# Fitting a minibinder to a bacterial DUF86 protein

A phenylalanine projects from a helix of our target, a bacterial DUF86 domain-containing protein, with aliphatic side chains beside it and charged ones farther out. A 74-residue helical minibinder is modelled over this patch.

Target sequence: MDNVKNDAYYIKRLKQDLEFVVTHMKNVDIEELNANEVLLDSMLFRMIQISENAKKLSDEYKLHRGNVPWNAIYGLRNRIVHDYGNVDLNVVFETLKPDIPELLEII

Starting binder: SEEKREEIIKKMEELREEYPDDEDISELVDVLKEMDKEGDSYESWDKVFEIVERADNPDLLPRLVIGFTIAMSD

A model of the two together, with the target as the first chain:
């Protein structure tokens, strides 16, 4: 098995997770997201995974991709948490529905 | 917050007890408890994601990780 985890590995994972979000949020509005606990949990988990995997990309890679808003990507998991550790569904929906497709286009 | 941290630790113990033969739950609980005690790292997050991916459990394991992440944010 290949145990080497490098920039190529993490960028592939990032793209896979971004694509997963885009696919599963297709035709989903905020009421549907709120009502589907499994979908919501899956999307929140992908936001955490995207955030943490982006931090693992080398500084060299990120320098060559200076047009990507890396700091905004690192902060995706923070969008899950609102005051006193509560989930803010509106912020999460705006992250998942418009913001993540934009990230996928430029990453 | 301290309250959210205590809740998630309690939940981890309850899940391990409820599913004593589930090695993925047990391993995830061990990794998350170590992260709480020692702090997170790139290696610890990689381990978390590997466990959740291999376990193919769309309900329990992702929810546990989300709760942990929320608890550690405050």
């Amino acid at each position: 098995m290949d145990n080497v985890k490098n920039d190529a590995y993490y960028i592939k994972r990032l793209k896979q997770d971004l694509e997963f979000v885009v696919t599963h949020m297709k035709n989903v509005d905020i009421e549907e997201l709120n009502a589907n606990e499994v979908l919501l949990d899956s999307m929140l988990f992908r936001m955490i995974q995207i955030s943490e995997n982006a931090k693992k990309l080398s500084d060299e890679y990120k320098l060559h991709r200076g047009n990507v808003p890396w700091n905004a990507i690192y902060g995706l998991r923070n969008r899950i948490v609102h005051d006193y550790g509560n989930v803010d569904l509106n912020v999460v929906f705006e992250t998942l529905k418009p913001d993540i497709p934009e990230l996928l286009e430029i990453i | 917050s301290e309250e959210k941290r205590e809740e998630i630790i309690k939940k981890m113990e309850e899940l391990r007890e409820e599913y004593p033969d589930d090695e993925d739950i047990s391993e995830l609980v061990d990794v998350l408890k170590e992260m709480d005690k020692e702090g997170d790292s790139y290696e610890s997050w990689d381990k978390v994601f590997e466990i959740v991916e291999r376990a193919d459990n769309p309900d329990l394991l992702p929810r546990l990780v989300i709760g942990f992440t929320i608890a550690m944010s405050d």

That phenylalanine is the target's Phe45, and binder helices 3 and 4 both face it. Every structure and binding effect here is predicted by computation, not measured. Each variant is made from the best design so far and compared with it.

## Y42E

What happens if a tyrosine in binder helix 3 becomes glutamate?

Prediction: The effect is neutral, and tyrosine stays. Tyr42 lies against the target's Lys55 and Lys56 and hydrogen-bonds to the Lys55 backbone. Glu42 lets go of Lys55 but keeps both the packing and its own backbone hydrogen bond with Lys56.

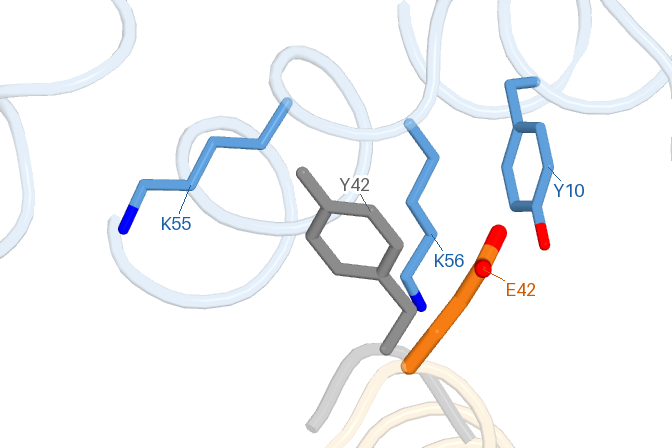
Y42E, with the old side chain gray, the new one orange, and target Tyr10, Lys55 and Lys56 blue. Each close-up shows one of several predicted models, with close polar atoms joined by dashes; some don't hold up in repeat predictions, and the text doesn't count them.

## I66V

How does helix 4 respond when an isoleucine loses a carbon?

Prediction: The effect is positive, so Val66 is carried forward. Ile66 touches the target's Asp41, Leu44 and Phe45, whereas valine keeps only the hydrophobic partners. Withdrawing a nonpolar group from the charged Asp41 may be what helps.

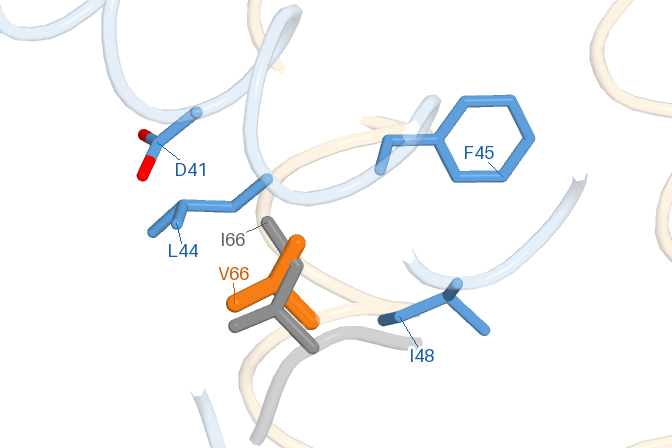
I66V beside target Asp41, Leu44, Phe45 and Ile48.

## D40E

Does lengthening an acid in a binder loop matter?

Prediction: This mutation has a positive effect and joins I66V. Either acid forms a salt bridge with the target's Arg77 while sitting near its like-charged Glu52. The longer chain may bridge more comfortably, and binder Tyr42 also picks up packing against target Lys55.

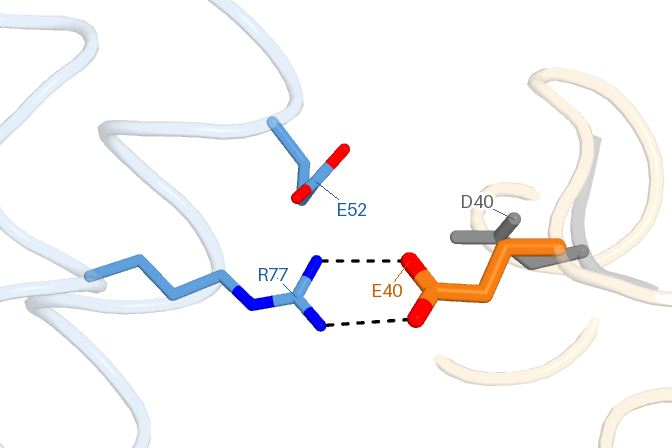
D40E with target Glu52 and Arg77.

## R63Y

What if an arginine in helix 4 gives way to tyrosine?

Prediction: The effect is negative, and arginine remains. Arg63 forms salt bridges with the target's Glu37 and Asp41 and rests against the latter. Tyrosine retains only the packing, and its bulky ring probably suits this acidic patch poorly.

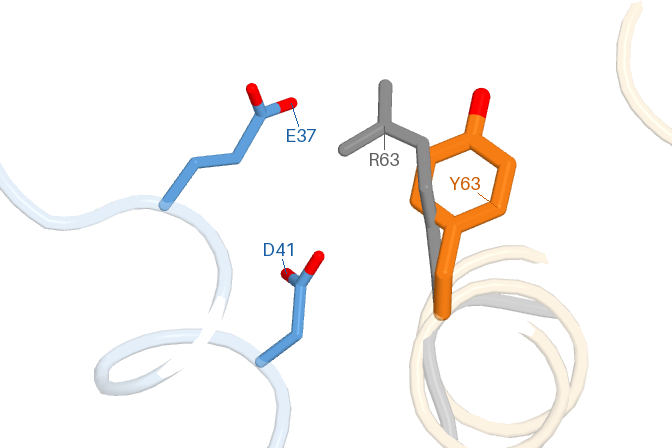
R63Y near target Glu37 and Asp41.

## T69V

Suppose a threonine in helix 4 trades its hydroxyl for a methyl. What follows?

Prediction: The trade is neutral and is not adopted. These similarly shaped residues both sit against the target's Ile48 and Arg77, suggesting that the hydroxyl adds little.

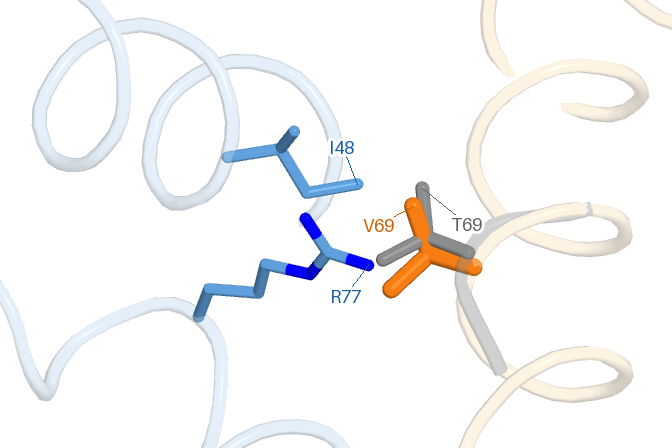
T69V with target Ile48 and Arg77.

## D74Q

What does glutamine do in place of the binder's C-terminal aspartate?

Prediction: Its effect is neutral, so Asp74 stays. In the best design so far, aspartate only grazes the target's Gly85. Glutamine also reaches Val81 and Tyr84, but just as faintly.

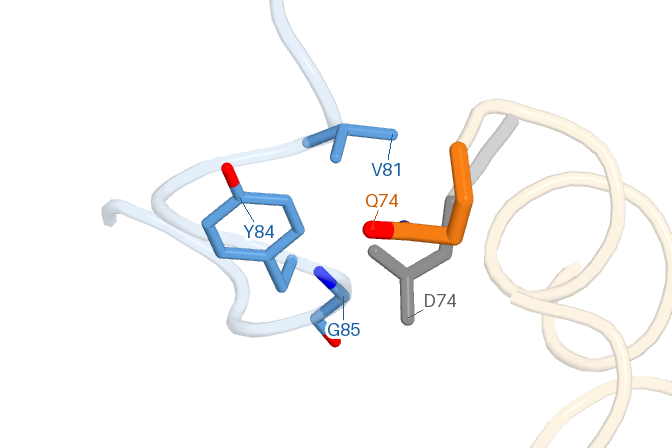
D74Q beside target Val81, Tyr84 and Gly85.

## R63N

How does a short, uncharged amide fare at binder position 63?

Prediction: The effect is neutral, and arginine is retained. The salt bridges to target Glu37 and Asp41 disappear, but asparagine touches Asp41 and hydrogen-bonds to it. Since tyrosine makes no such bond, a polar link may matter more here than a full charge.

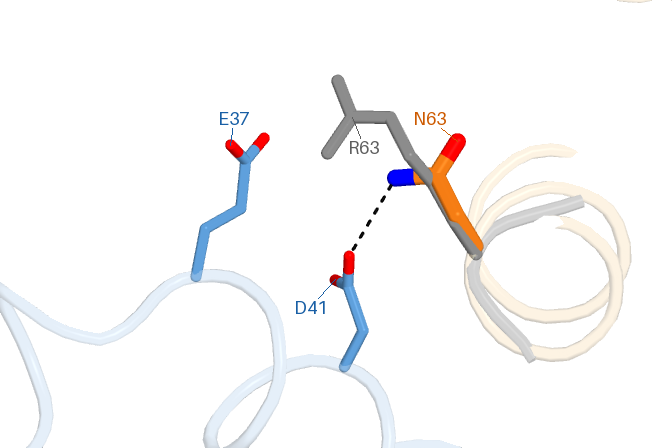
R63N with target Glu37 and Asp41.

## F49V

What comes of replacing a phenylalanine in helix 3 with valine?

Prediction: The effect is strongly negative, and Phe49 stays. Its ring spreads across the target's Phe45, Ile48, Gln49, Glu52 and Asn53, while valine reaches only Gln49, probably leaving a hollow in the middle of the interface. Binder Glu53 also ends up near the like charge of target Asp17.

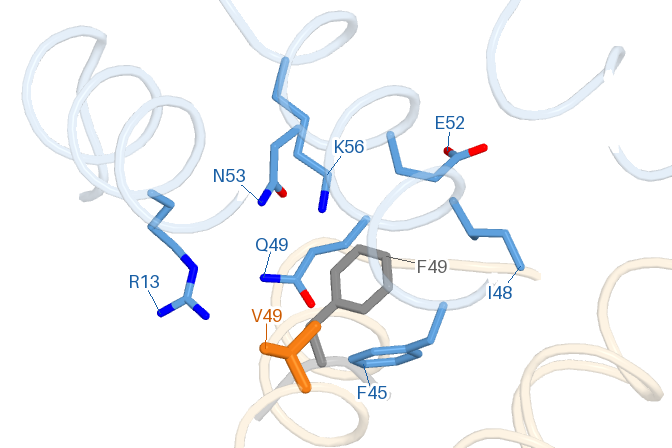
F49V among target Phe45, Ile48, Gln49, Glu52 and Asn53.

## W45K

How does lysine compare with the tryptophan in binder helix 3?

Prediction: A large negative effect results, so tryptophan is kept. Binder Trp45 covers the target's Ile48 and Glu52. Lysine still touches Glu52 and adds a salt bridge to it, but loses Ile48 and brings positive charge near target Arg77.

Nearby, binder Tyr42 loses its packing with target Lys55, and binder Glu53 hydrogen-bonds to target Gln49 while approaching Asp17. The new polar contacts apparently cannot repay the lost packing and added repulsion.

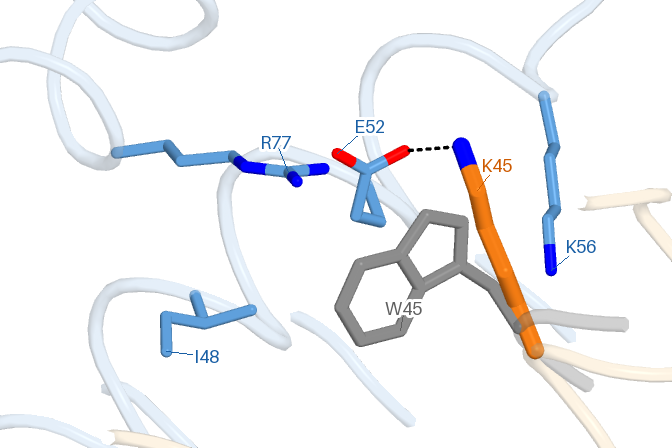
W45K with target Ile48, Glu52, Lys56 and Arg77.

## Y42D

What if binder position 42 takes the shorter acid, aspartate?

Prediction: The effect is neutral, leaving tyrosine in place. Aspartate still leans on the target's Lys56, but gives up the backbone hydrogen bond to it and the contact with Lys55. Together with Y42E, this suggests that the ring is dispensable.

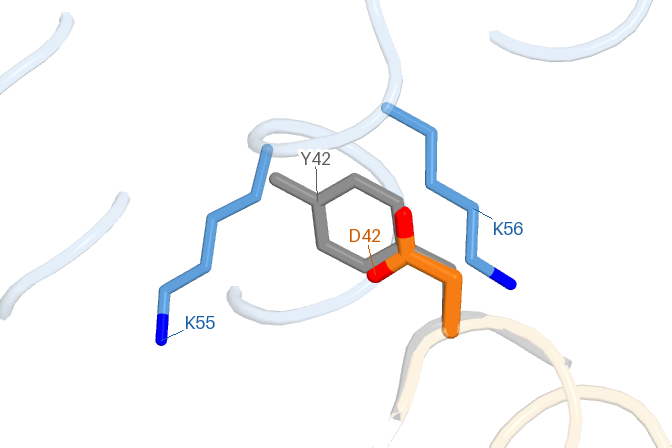
Y42D beside target Lys55 and Lys56.

## E53Q

Does anything change when a glutamate in helix 3 becomes its amide?

Prediction: The mutation is neutral in effect, and binder Glu53 stays. Its salt bridge with the target's Arg13 becomes a hydrogen bond, which seems to serve about as well.

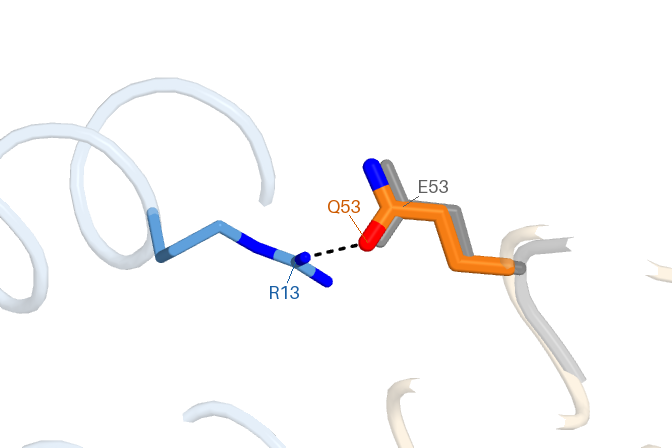
E53Q with target Arg13.

## P62Q

What should we expect when a proline in helix 4 becomes glutamine?

Prediction: The effect is positive, and Gln62 enters the best design so far. Both residues rest on the target's Phe45, and binder Asp59 loses a contact with target Val38, so the contacts do not explain the gain. Replacing rigid proline might let the helix settle more favorably.

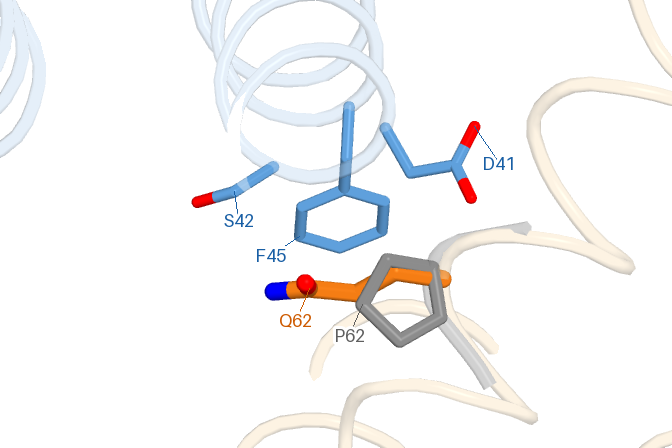
P62Q near target Asp41, Ser42 and Phe45.

## W45Y

How does a different aromatic residue do at binder position 45?

Prediction: Tyrosine has a negative effect and is set aside. It keeps tryptophan's contact with target Glu52 but misses Ile48, and binder Phe49 loses touch with target Asn53. Lysine misses Ile48 too, so tryptophan's value may lie in that reach.

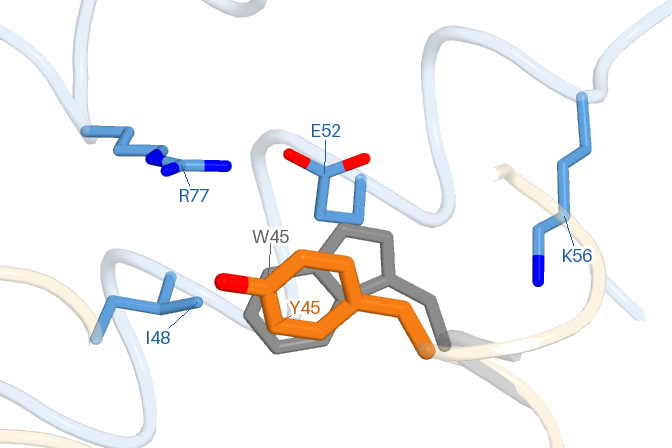
W45Y with target Ile48, Glu52, Lys56 and Arg77.

## E50D

What does shortening an acid in helix 3 bring?

Prediction: The net effect is neutral, and Glu50 remains. Either acid forms a salt bridge with the target's Lys5. Meanwhile, binder Asp46 loses its own bridge to Lys5 and gains packing against target Lys56.

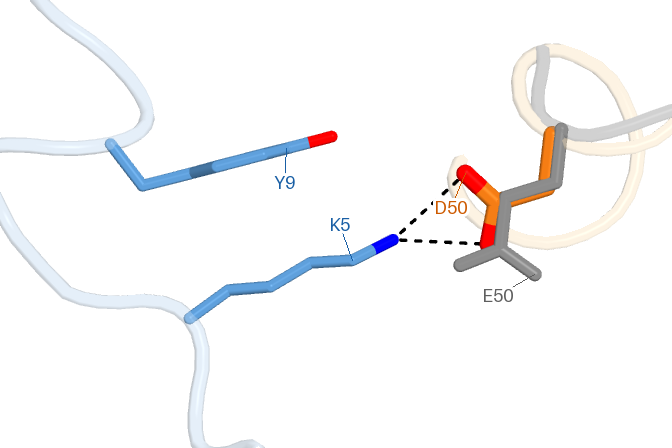
E50D beside target Lys5 and Tyr9.

## R63K

And if lysine takes the place of binder Arg63?

Prediction: The effect comes out neutral, so arginine stays. Lysine keeps the salt bridge to target Glu37 and the packing against Asp41, though it no longer bridges to Asp41. Like asparagine, it preserves a polar link to the patch, which may be enough.

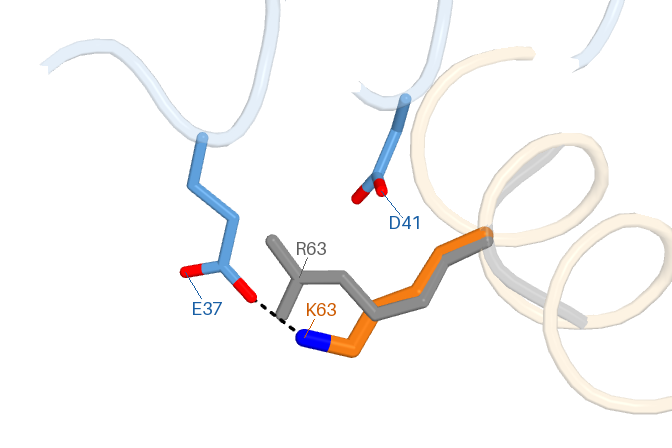
R63K near target Glu37 and Asp41.

## D74Q with Gln62 present

How does the terminal glutamine fare now that the binder carries P62Q?

Prediction: Its effect is again neutral, and it is not kept. Aspartate brushes the target's Tyr84 and Gly85, and glutamine adds only a glancing touch on Val81. Binder Lys4 loses its hydrogen bond to the Tyr84 backbone at no evident cost.

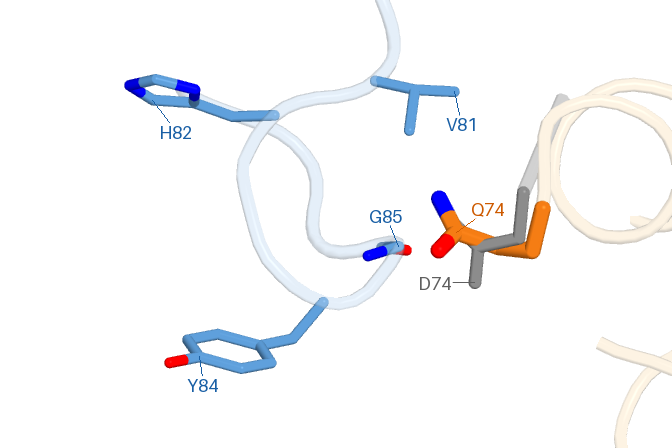
D74Q with target Val81, His82, Tyr84 and Gly85.

## I8Q

What happens when an isoleucine in binder helix 1 turns polar?

Prediction: The effect is neutral, and Ile8 stays. Neither isoleucine nor glutamine makes lasting contact with the target from this position.

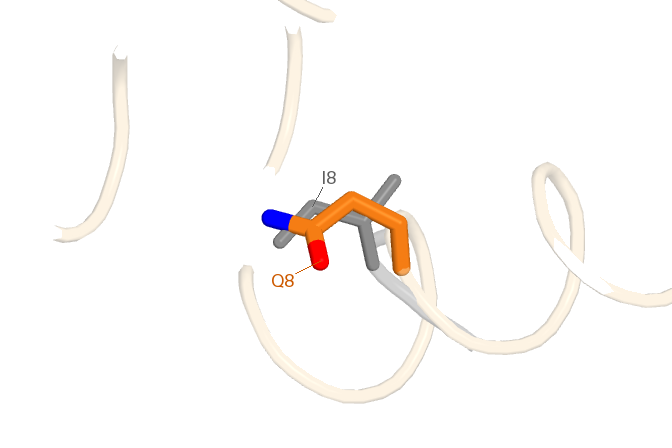
I8Q, with no target residue near enough to be drawn.

## What this target wants

The best design overall carries I66V, D40E and P62Q. Relative to the start, their combined predicted effect is strongly positive, and the interface is modelled with confidence.

Final binder: SEEKREEIIKKMEELREEYPDDEDISELVDVLKEMDKEGESYESWDKVFEIVERADNPDLLQRLVVGFTIAMSD

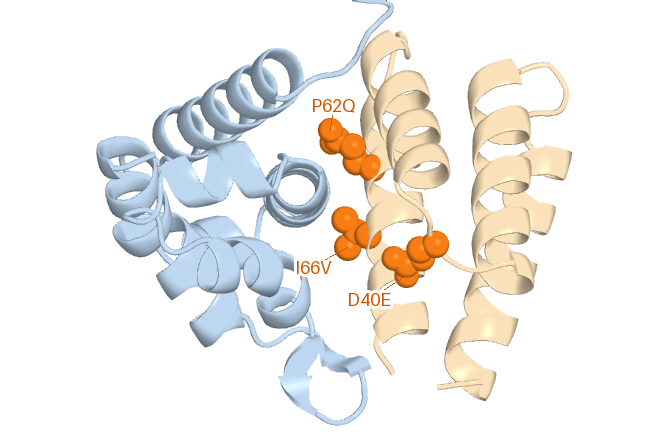
The whole final complex, with the target pale blue, the binder pale orange and the mutated side chains as orange spheres.

The predictions favor large aromatic side chains at the center: binder Phe49 over the target's Phe45 and its neighbors, and binder Trp45 reaching Ile48. Around target Phe45 they prefer valine to isoleucine at binder position 66 and glutamine to proline at 62, while 69 accepts threonine or valine. Binder Val52, Val65, Ile70 and Ser73 add packing, though no variant tests them.

At the charged rim, the predictions favor glutamate over aspartate at binder position 40, facing target Arg77, and a cation or amide at 63 that can bond to the target's acids. Binder positions 42, 50, 53 and 74 tolerate the polar substitutions tried. The models argue against shrinking Phe49, trading Trp45 for lysine or a smaller ring, and placing tyrosine at 63.